The target is a ubiquitin-like domain-containing protein from Mucorineae fungi, and the sequence used may cover only one domain. The site combines β-strand residues with neighbouring helical and loop residues, and the binder is a nanobody (VHH).

Target sequence: MISFEVKWGTKKFDIELTQEAFDTMTVSDLKSKCQQLTEVEPQFMKLIVKGAILKEDTQLIKDTKIGQGSKIMLMGGSKTHISVAKTPPKADAPIATRLQWTRNLRESVLRPDIKRYEKQVNEHLAQASPELKQTNQLINYGNYMHEKLMHILQQLDTMPEVNDKERIERKANVKDTEALLDVIEGIKAKLINITK

Starting nanobody: QVQLQESGGGLVQPGGSLRLSCAASGFTFSESAMSWVRQAPGEGREWVSSIEPDGRVRFYAKSVKGRFTIARDNVKNTLYLLMDSLKSDDTAVYYCAKNAPDGGIRYDSWGQGTQVTVSS

Co-folded model of the target and the binder:
């Protein structure tokens, strides 16, 4: 067993690993384990060992300075630290600002919400007799998320093209938003099928 | 329906040992992370220890590290807490809890608790 301490603000906890788990765990894996105890999202989490930030998420922790008795400092706020303006920028705002807003809303708010939604739906569908009232509530939440993604597409659709870089970024934003719409519609279809 | 039934609590002298058990049913035990949480009289609930589904990763509050051992038996669907070197500060109701699958310290099911009293 390999054991080391994690400190997050005033909280301390120990992680104990089998040797096999220690030998195969990446920095990304460790961040996910710490997420279970801290509510800090891995993309905003910094792990500091002997004064150095662990920079490579794909690196094995055995190849870092982490070992038996190590003390790891975990930095980062709760998942609610990301702030995105609730209303879109005005139509006469710079195109880069409008593009940034759509990307932030999609990536910082909607994508994490869709991941949580998918987990909830999968757990619901795994039940022997999923309750119809809860099925309908999940469908309604899927409709809500669909509407939010459509609002992003509407914002992108009203943007004039200014230069090649902005044109490419807008196209990527549309593609990424449409991919999330496909995810939502697929999940909703599974729910609708059990209501027939 | 998820059911969690704790047992093994009791009265013990300081320095003593106890083994708590939690019988689990109504869900796939081997696919869920499990936790022990305690509540002392007049206090809020305090997380004690957690164990991942395959038992390869275990978590301990600093206050119990080195004295308590969490374990699971996925064949018998049972969670354990082996408590050694007990102190009066360990007096509490100990709850078995099923962790929510979406991460964080969130629990979707609780047992009724078992009383542990450490007194001279």
């Amino acid at each position: 067993m390999i054991s080391f301490e994690v400190k997050w603000g005033t909280k301390k906890f120990d992680i104990e690993l089998t040797q096999e788990a220690f030998d195969t765990m990446t920095v990304s894996d460790l961040k996910s384990k710490c997420q279970q105890l801290t509510e800090v999202e891995p993309q905003f989490m910094k792990l500091i060992v002997k004064g150095a930030i662990l920079k490579e998420d794909t690196q094995l922790i055995k190849d870092t300075k982490i070992g038996q008795g190590s003390k790891i400092m975990l930095m980062g706020g709760s998942k609610t630290h990301i702030s995105v303006a609730k209303t879109p920028p005005k139509a006469d705002a710079p195109i880069a600002t409008r593009l940034q807003w759509t990307r932030n809303l999609r990536e910082s708010v909607l994508r994490p919400d869709i991941k949580r939604y998918e987990k909830q739906v999968n757990e619901h569908l795994a039940q022997a007799s999923p309750e119809l009232k809860q099925t309908n509530q999940l469908i309604n939440y899927g409709n809500y998320m669909h509407e939010k993604l459509m609002h992003i597409l509407q914002q992108l659709d009203t943007m004039p093209e200014v230069n090649d870089k902005e044109r490419i970024e807008r196209k990527a934003n549309v593609k990424d938003t449409e991919a999330l719409l496909d995810v939502i519609e697929g999940i909703k279809a599974k729910l609708i099928n059990i209501t027939k | 329906q998820v059911q969690l039934q704790e047992s093994g609590g009791g009265l013990v002298q300081p320095g003593g040992s106890l083994r708590l058990s939690c019988a689990a049913s109504g869900f796939t035990f081997s696919e869920s992370a499990m936790s022990w949480v305690r509540q002392a009289p007049g206090e809020g609930r305090e997380w004690v220890s957690s164990i991942e589904p395959d038992g390869r990763v275990r978590f301990y509050a600093k206050s119990v590290k080195g004295r308590f051992t969490i374990a699971r038996d996925n064949v018998k669907n049972t969670l354990y807490l082996l408590m050694d070197s007990l102190k009066s500060d360990d007096t509490a109701v100990y709850y078995c809890a099923k962790n929510a699958p979406d991460g964080g310290i969130r629990y979707d099911s609780w047992g009724q608790g078992t009383q542990v009293t450490v007194s001279s």

All structures and binding outcomes here are computed predictions, not measurements. Numbering is sequential along each chain and follows no antibody scheme.

In the starting model, nanobody R56, R58 and Y60 pair backbone to backbone with target T18, E16 and D14, while nanobody W47 rests against target F13 and L37. Each trial substitutes nanobody residues in the working design, the best sequence so far.

## Trial 1

E52D shortens a CDR2 glutamate that forms a salt bridge with target K33 and a hydrogen bond with Q36. F59H replaces a ring lying against target I15, K33 and L37. The pair comes out far behind in the prediction. No reliable pose emerges; a shorter acid may reach its partners poorly, and histidine may be too polar for this patch.

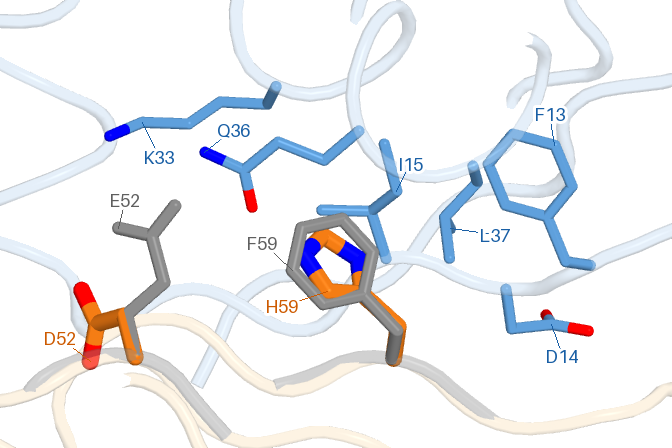
F59H and E52D overlaid on the earlier pose near target I15, K33 and L37, with old side chains gray, new ones orange and target residues blue. Each close-up shows one of several predicted models, with close polar atoms joined by dashes; the description keeps to bonds found in a majority of the models.

## Trial 2

F59Q replaces the same ring, while I105M changes a CDR3 residue that touches target L37 and bonds to the Q36 backbone. Together they are predicted to weaken binding greatly. The nanobody cannot be placed with confidence, plausibly because a flexible amide covers nonpolar surface poorly, although methionine may also contribute.

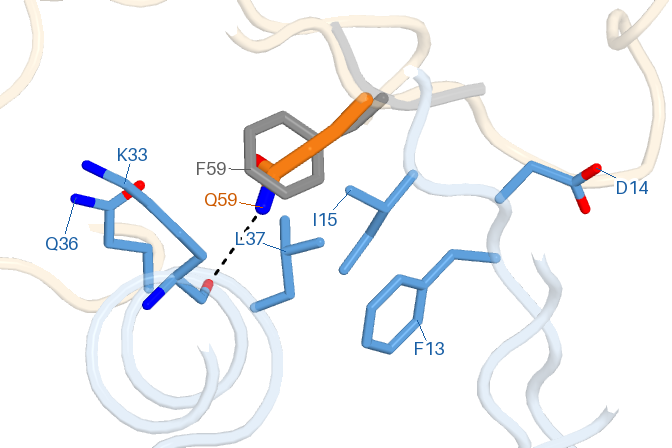
F59Q beside target F13, I15, K33 and L37.

## Trial 3

E52Y, R56E and R58Y alter residues that form salt bridges with target K33, E20 and E16, respectively; P101N changes one with no steady contact. Predicted binding is severely impaired. The pose is uncertain, but exchanging two arginines for an acid and a tyrosine probably suits this acidic stretch badly.

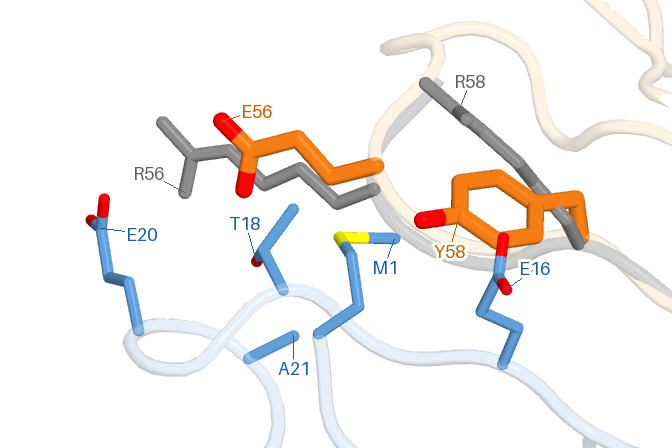
R56E and R58Y overlaid on the earlier pose near target E16, T18 and E20.

## Trial 4

V57Y changes a contact with target L17, and F59M the ring against I15, K33 and L37. G103A and G104L add side chains to glycines that graze target Q36. The variant falls far behind in the prediction. With no dependable pose, crowding by the larger residues and loss of the flat ring are only possible explanations.

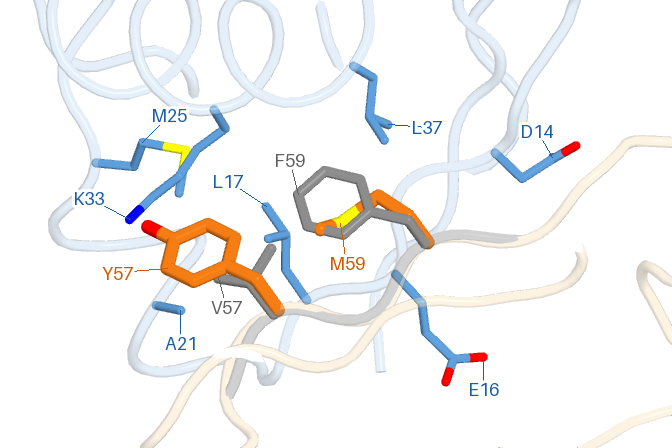
V57Y and F59M overlaid on the earlier pose near target L17, K33 and L37.

## Trial 5

E31N and A33W change CDR1 residues without steady contacts. R58K replaces an arginine touching target M1 and E16, and I105L reshapes the contact with target L37. The set is predicted to improve binding and becomes the working design.

Nanobody W33 now lies against target K33 and Q36. Nanobody V57 also reaches K33, and G104 gains a backbone bond to target T38. L105 preserves the isoleucine's contacts, whereas K58 keeps only the backbone bond to E16, and E52 and R56 lose some contacts. The broad tryptophan ring plausibly outweighs these losses, though its effect is not isolated.

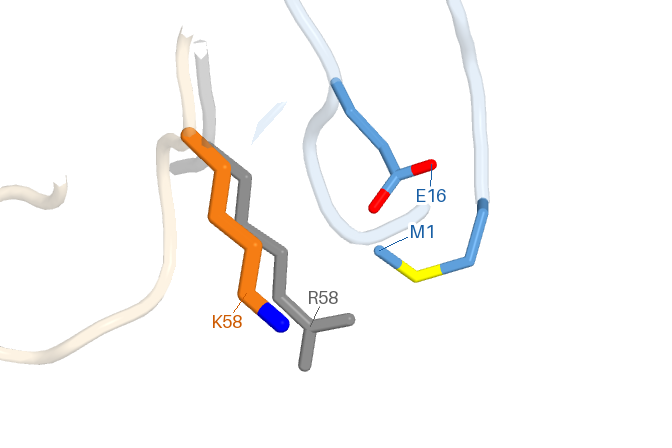
R58K beside target M1 and E16.

## Trial 6

N31E reverts a residue with no steady contact, W33A removes the ring on target K33 and Q36, and L105P replaces the leucine meeting Q36 and L37. This combination comes out behind in the prediction. The pose shifts, and P105 still touches L37 but loses the backbone bond to Q36, consistent with proline's lack of an amide hydrogen. Nanobody G104 also loses backbone bonds, and A33 only grazes Q36.

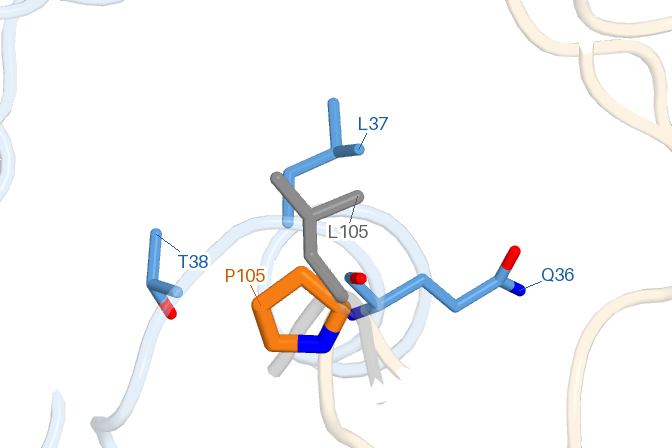
L105P beside target Q36, L37 and T38.

## Trial 7

S50D and N99D put acids at positions that brush target L37 and Q36. F59Y adds a hydroxyl to the ring among target F13, I15, K33 and L37, and L105I restores isoleucine beside L37. Binding is predicted to weaken sharply. No pose is well defined; burying charges and a hydroxyl near nonpolar residues may be costly.

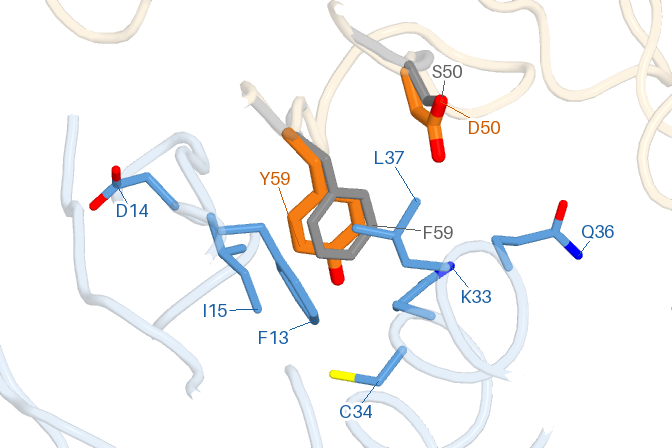
F59Y and S50D overlaid on the earlier pose near target F13, I15 and L37.

## Trial 8

R56S shortens a residue touching target T18 and A21, and F59I removes the ring from the F13 patch. N99Y and G103N enlarge residues that skim target Q36. The prediction puts this variant far behind. Its placement is unreliable, and one possible cause is that branched isoleucine cannot fill the space as a ring does.

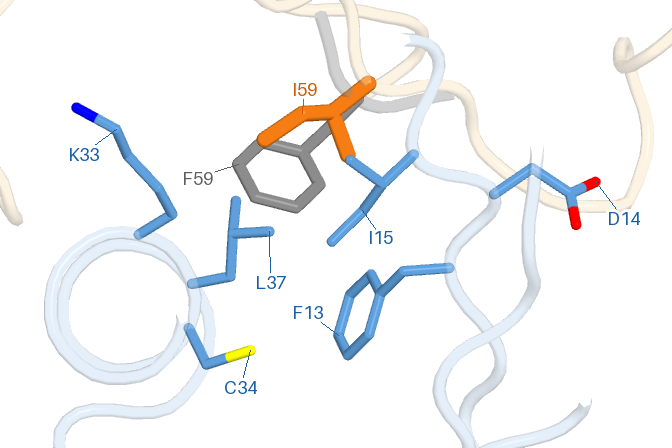
F59I beside target F13, I15, K33 and L37.

## Trial 9

E52T removes the salt bridge to target K33, while R56G and K58T change residues paired with the backbone of target T18 and E16. These substitutions are predicted to impair binding greatly. No convincing pose results. Glycine may loosen the paired segment, which also loses two positive charges near target acids.

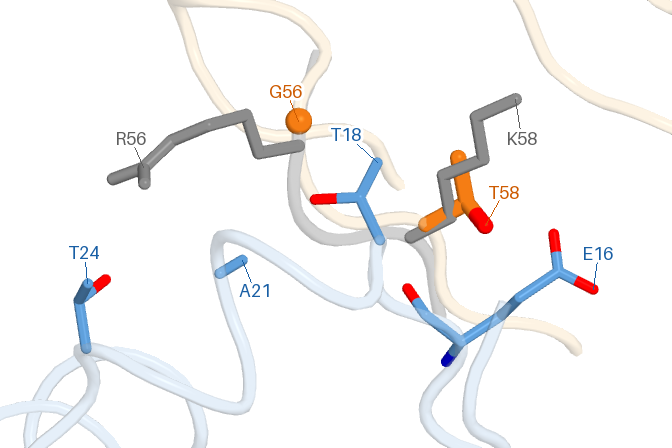
R56G and K58T overlaid on the earlier pose near target E16, T18 and A21.

## Trial 10

W33L replaces the ring on target K33 and Q36, and F59L the ring on F13, I15, K33 and L37. G103K changes a glycine lightly touching target Q35, Q36 and T38. The result is far behind in the prediction.

Nanobody L33 scarcely reaches Q36, L59 keeps only I15 and L37, and G104 loses two backbone bonds. New salt bridges, from K103 to target E41 and from R56 to target E20, apparently cannot compensate.

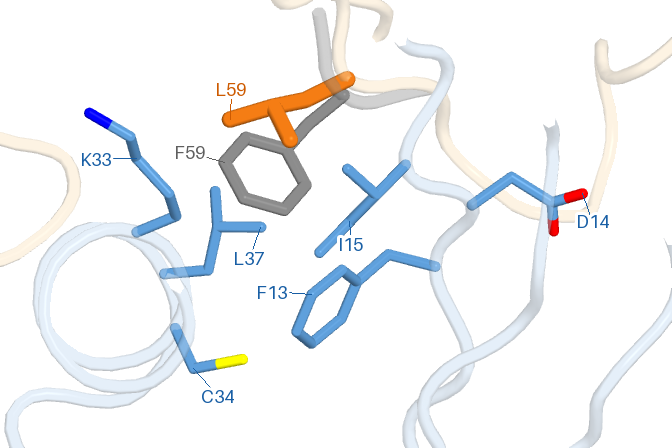
F59L beside target F13, I15, K33 and L37.

## Trial 11

S50F enlarges a residue grazing target L37, and F59W enlarges the ring on the same patch. E52G removes the salt bridge to target K33, and N99D adds a charge near Q36. A large loss of binding is predicted. The pose is unresolved; two bulky rings may compete for the space around L37.

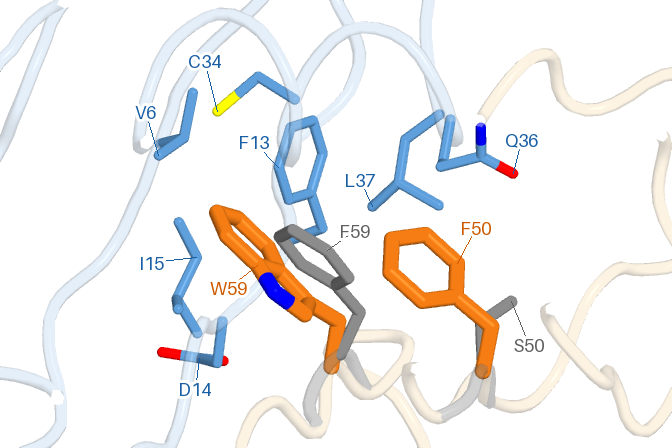
F59W and S50F overlaid on the earlier pose near target F13, I15 and L37.

## Trial 12

F59W again enlarges the ring against target F13, I15, K33 and L37, now with A100S at a residue that brushes Q36. The pair is predicted to strengthen binding and is carried forward. W59 keeps those contacts and adds target V6, D14 and C34, while S100 remains marginal. Fuller coverage of the patch is the likely reason, though serine's contribution cannot be excluded.

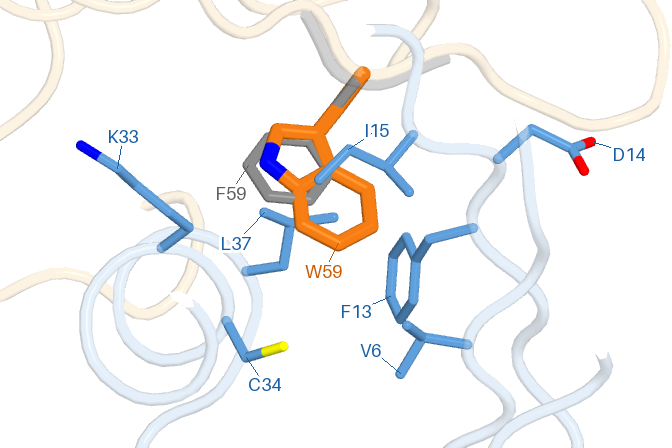
F59W among target V6, F13, I15, C34 and L37.

## Trial 13

R56G removes a side chain touching target A21. G103D, G104A and L105Y alter the CDR3 segment running along target Q35 to T38, where G104 and L105 make backbone bonds. The variant comes out far behind in the prediction. It has no trustworthy pose; added bulk or lost glycine flexibility may prevent the backbones from approaching closely.

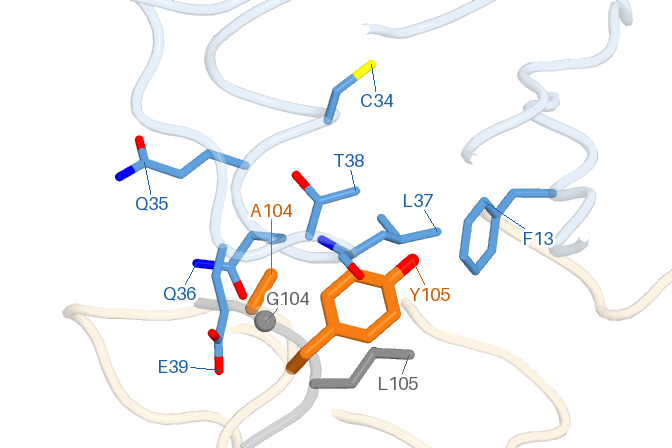
L105Y and G104A overlaid on the earlier pose near target Q35, Q36, L37 and T38.

## Trial 14

R56G removes the side chain on target A21, W59F shrinks the ring that reaches V6 and C34, and Y107F changes a residue without steady contact. Binding is predicted to weaken. F59 retains only target I15, K33 and L37, G56 makes glancing contacts, and nanobody V57 loses I15. Reduced packing across CDR2 is a plausible cause.

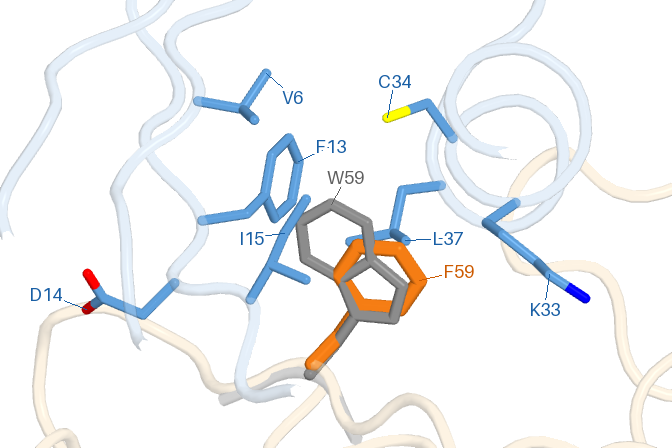
W59F among target V6, F13, I15, C34 and L37.

## Trial 15

W59F shrinks the same ring, now alongside E52T, which removes the salt bridge to target K33, and D102E, at a position with no steady contact. This set comes out ahead in the prediction and becomes the working design.

T52 rests against K33, F59 touches target F13, I15 and L37, and E102 grazes Q35. Nanobody V57 moves from target I15 to L17, while N99 and the S100 backbone gain hydrogen bonds to target Q36. These bonds may offset the smaller ring. Both E52T and W59F also occur in losing variants, so their value seems to depend on accompanying changes.

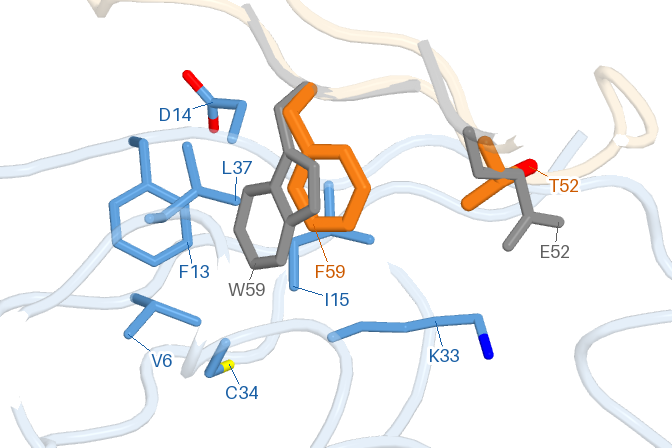
W59F and E52T near target F13, I15, K33 and L37.

## Trial 16

W33Y changes the ring on target K33 and Q36, and F59Y the ring on F13, I15 and L37. R56P and G103Y replace residues with faint contacts around target T18 and Q36, respectively. The substitutions are predicted to impair binding severely and are not kept. No firm pose is available, but a buried hydroxyl, a constrained CDR2 backbone or a crowded CDR3 could each contribute.

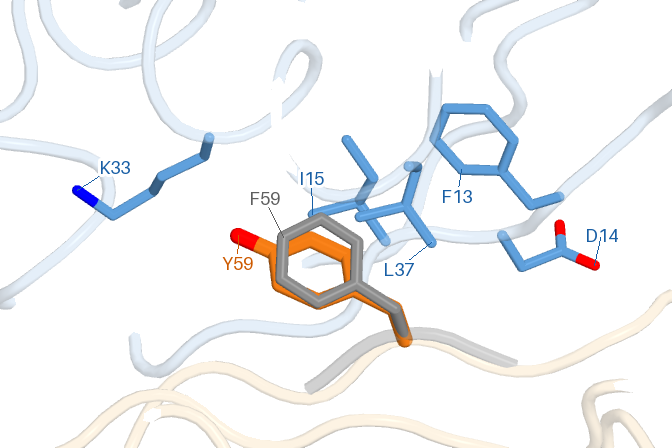
F59Y overlaid on the earlier pose near target F13, I15 and L37.

## Final design and target preferences

The best design is that of trial 15, which has a confidently modelled interface and comes out far ahead of the start in the prediction. It carries E31N, A33W, E52T, R58K, A100S, D102E and I105L.

Final nanobody: QVQLQESGGGLVQPGGSLRLSCAASGFTFSNSWMSWVRQAPGEGREWVSSITPDGRVKFYAKSVKGRFTIARDNVKNTLYLLMDSLKSDDTAVYYCAKNSPEGGLRYDSWGQGTQVTVSS

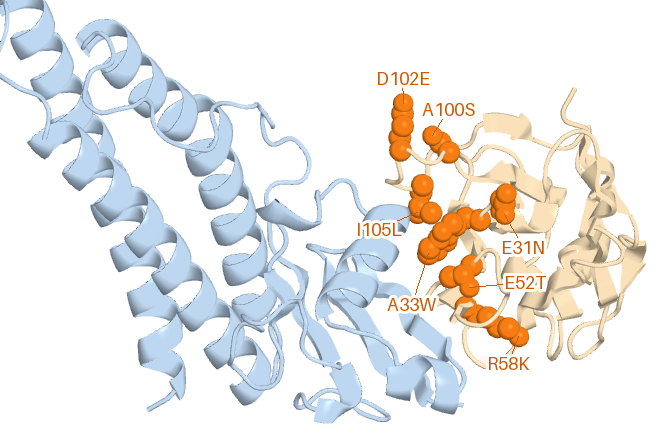
The final complex, with the target pale blue, the nanobody pale orange and side chains that differ from the start as orange spheres.

Because every trial combines substitutions, preferences at single positions are inferences. The predictions favor aromatic cover of the target's F13, I15 and L37 patch, supplied by nanobody W47 and phenylalanine or tryptophan at 59. Around target K33, they favor packing by nanobody W33, V57 and T52, and a salt bridge there appears dispensable.

Backbone pairing flanks this core. Nanobody K58 and Y60 pair with target E16 and D14, supported by framework K62 and K65 against target E5 and D14. In CDR3, the favored arrangement has glycine at 104 following the target backbone, leucine at 105 on target L37, and N99 and S100 hydrogen bonding to Q36.

The predictions disfavor combinations that put histidine, tyrosine or a nonaromatic residue at 59, shrink W33, replace R56 or S50, enlarge G103 or G104, or place proline at 105.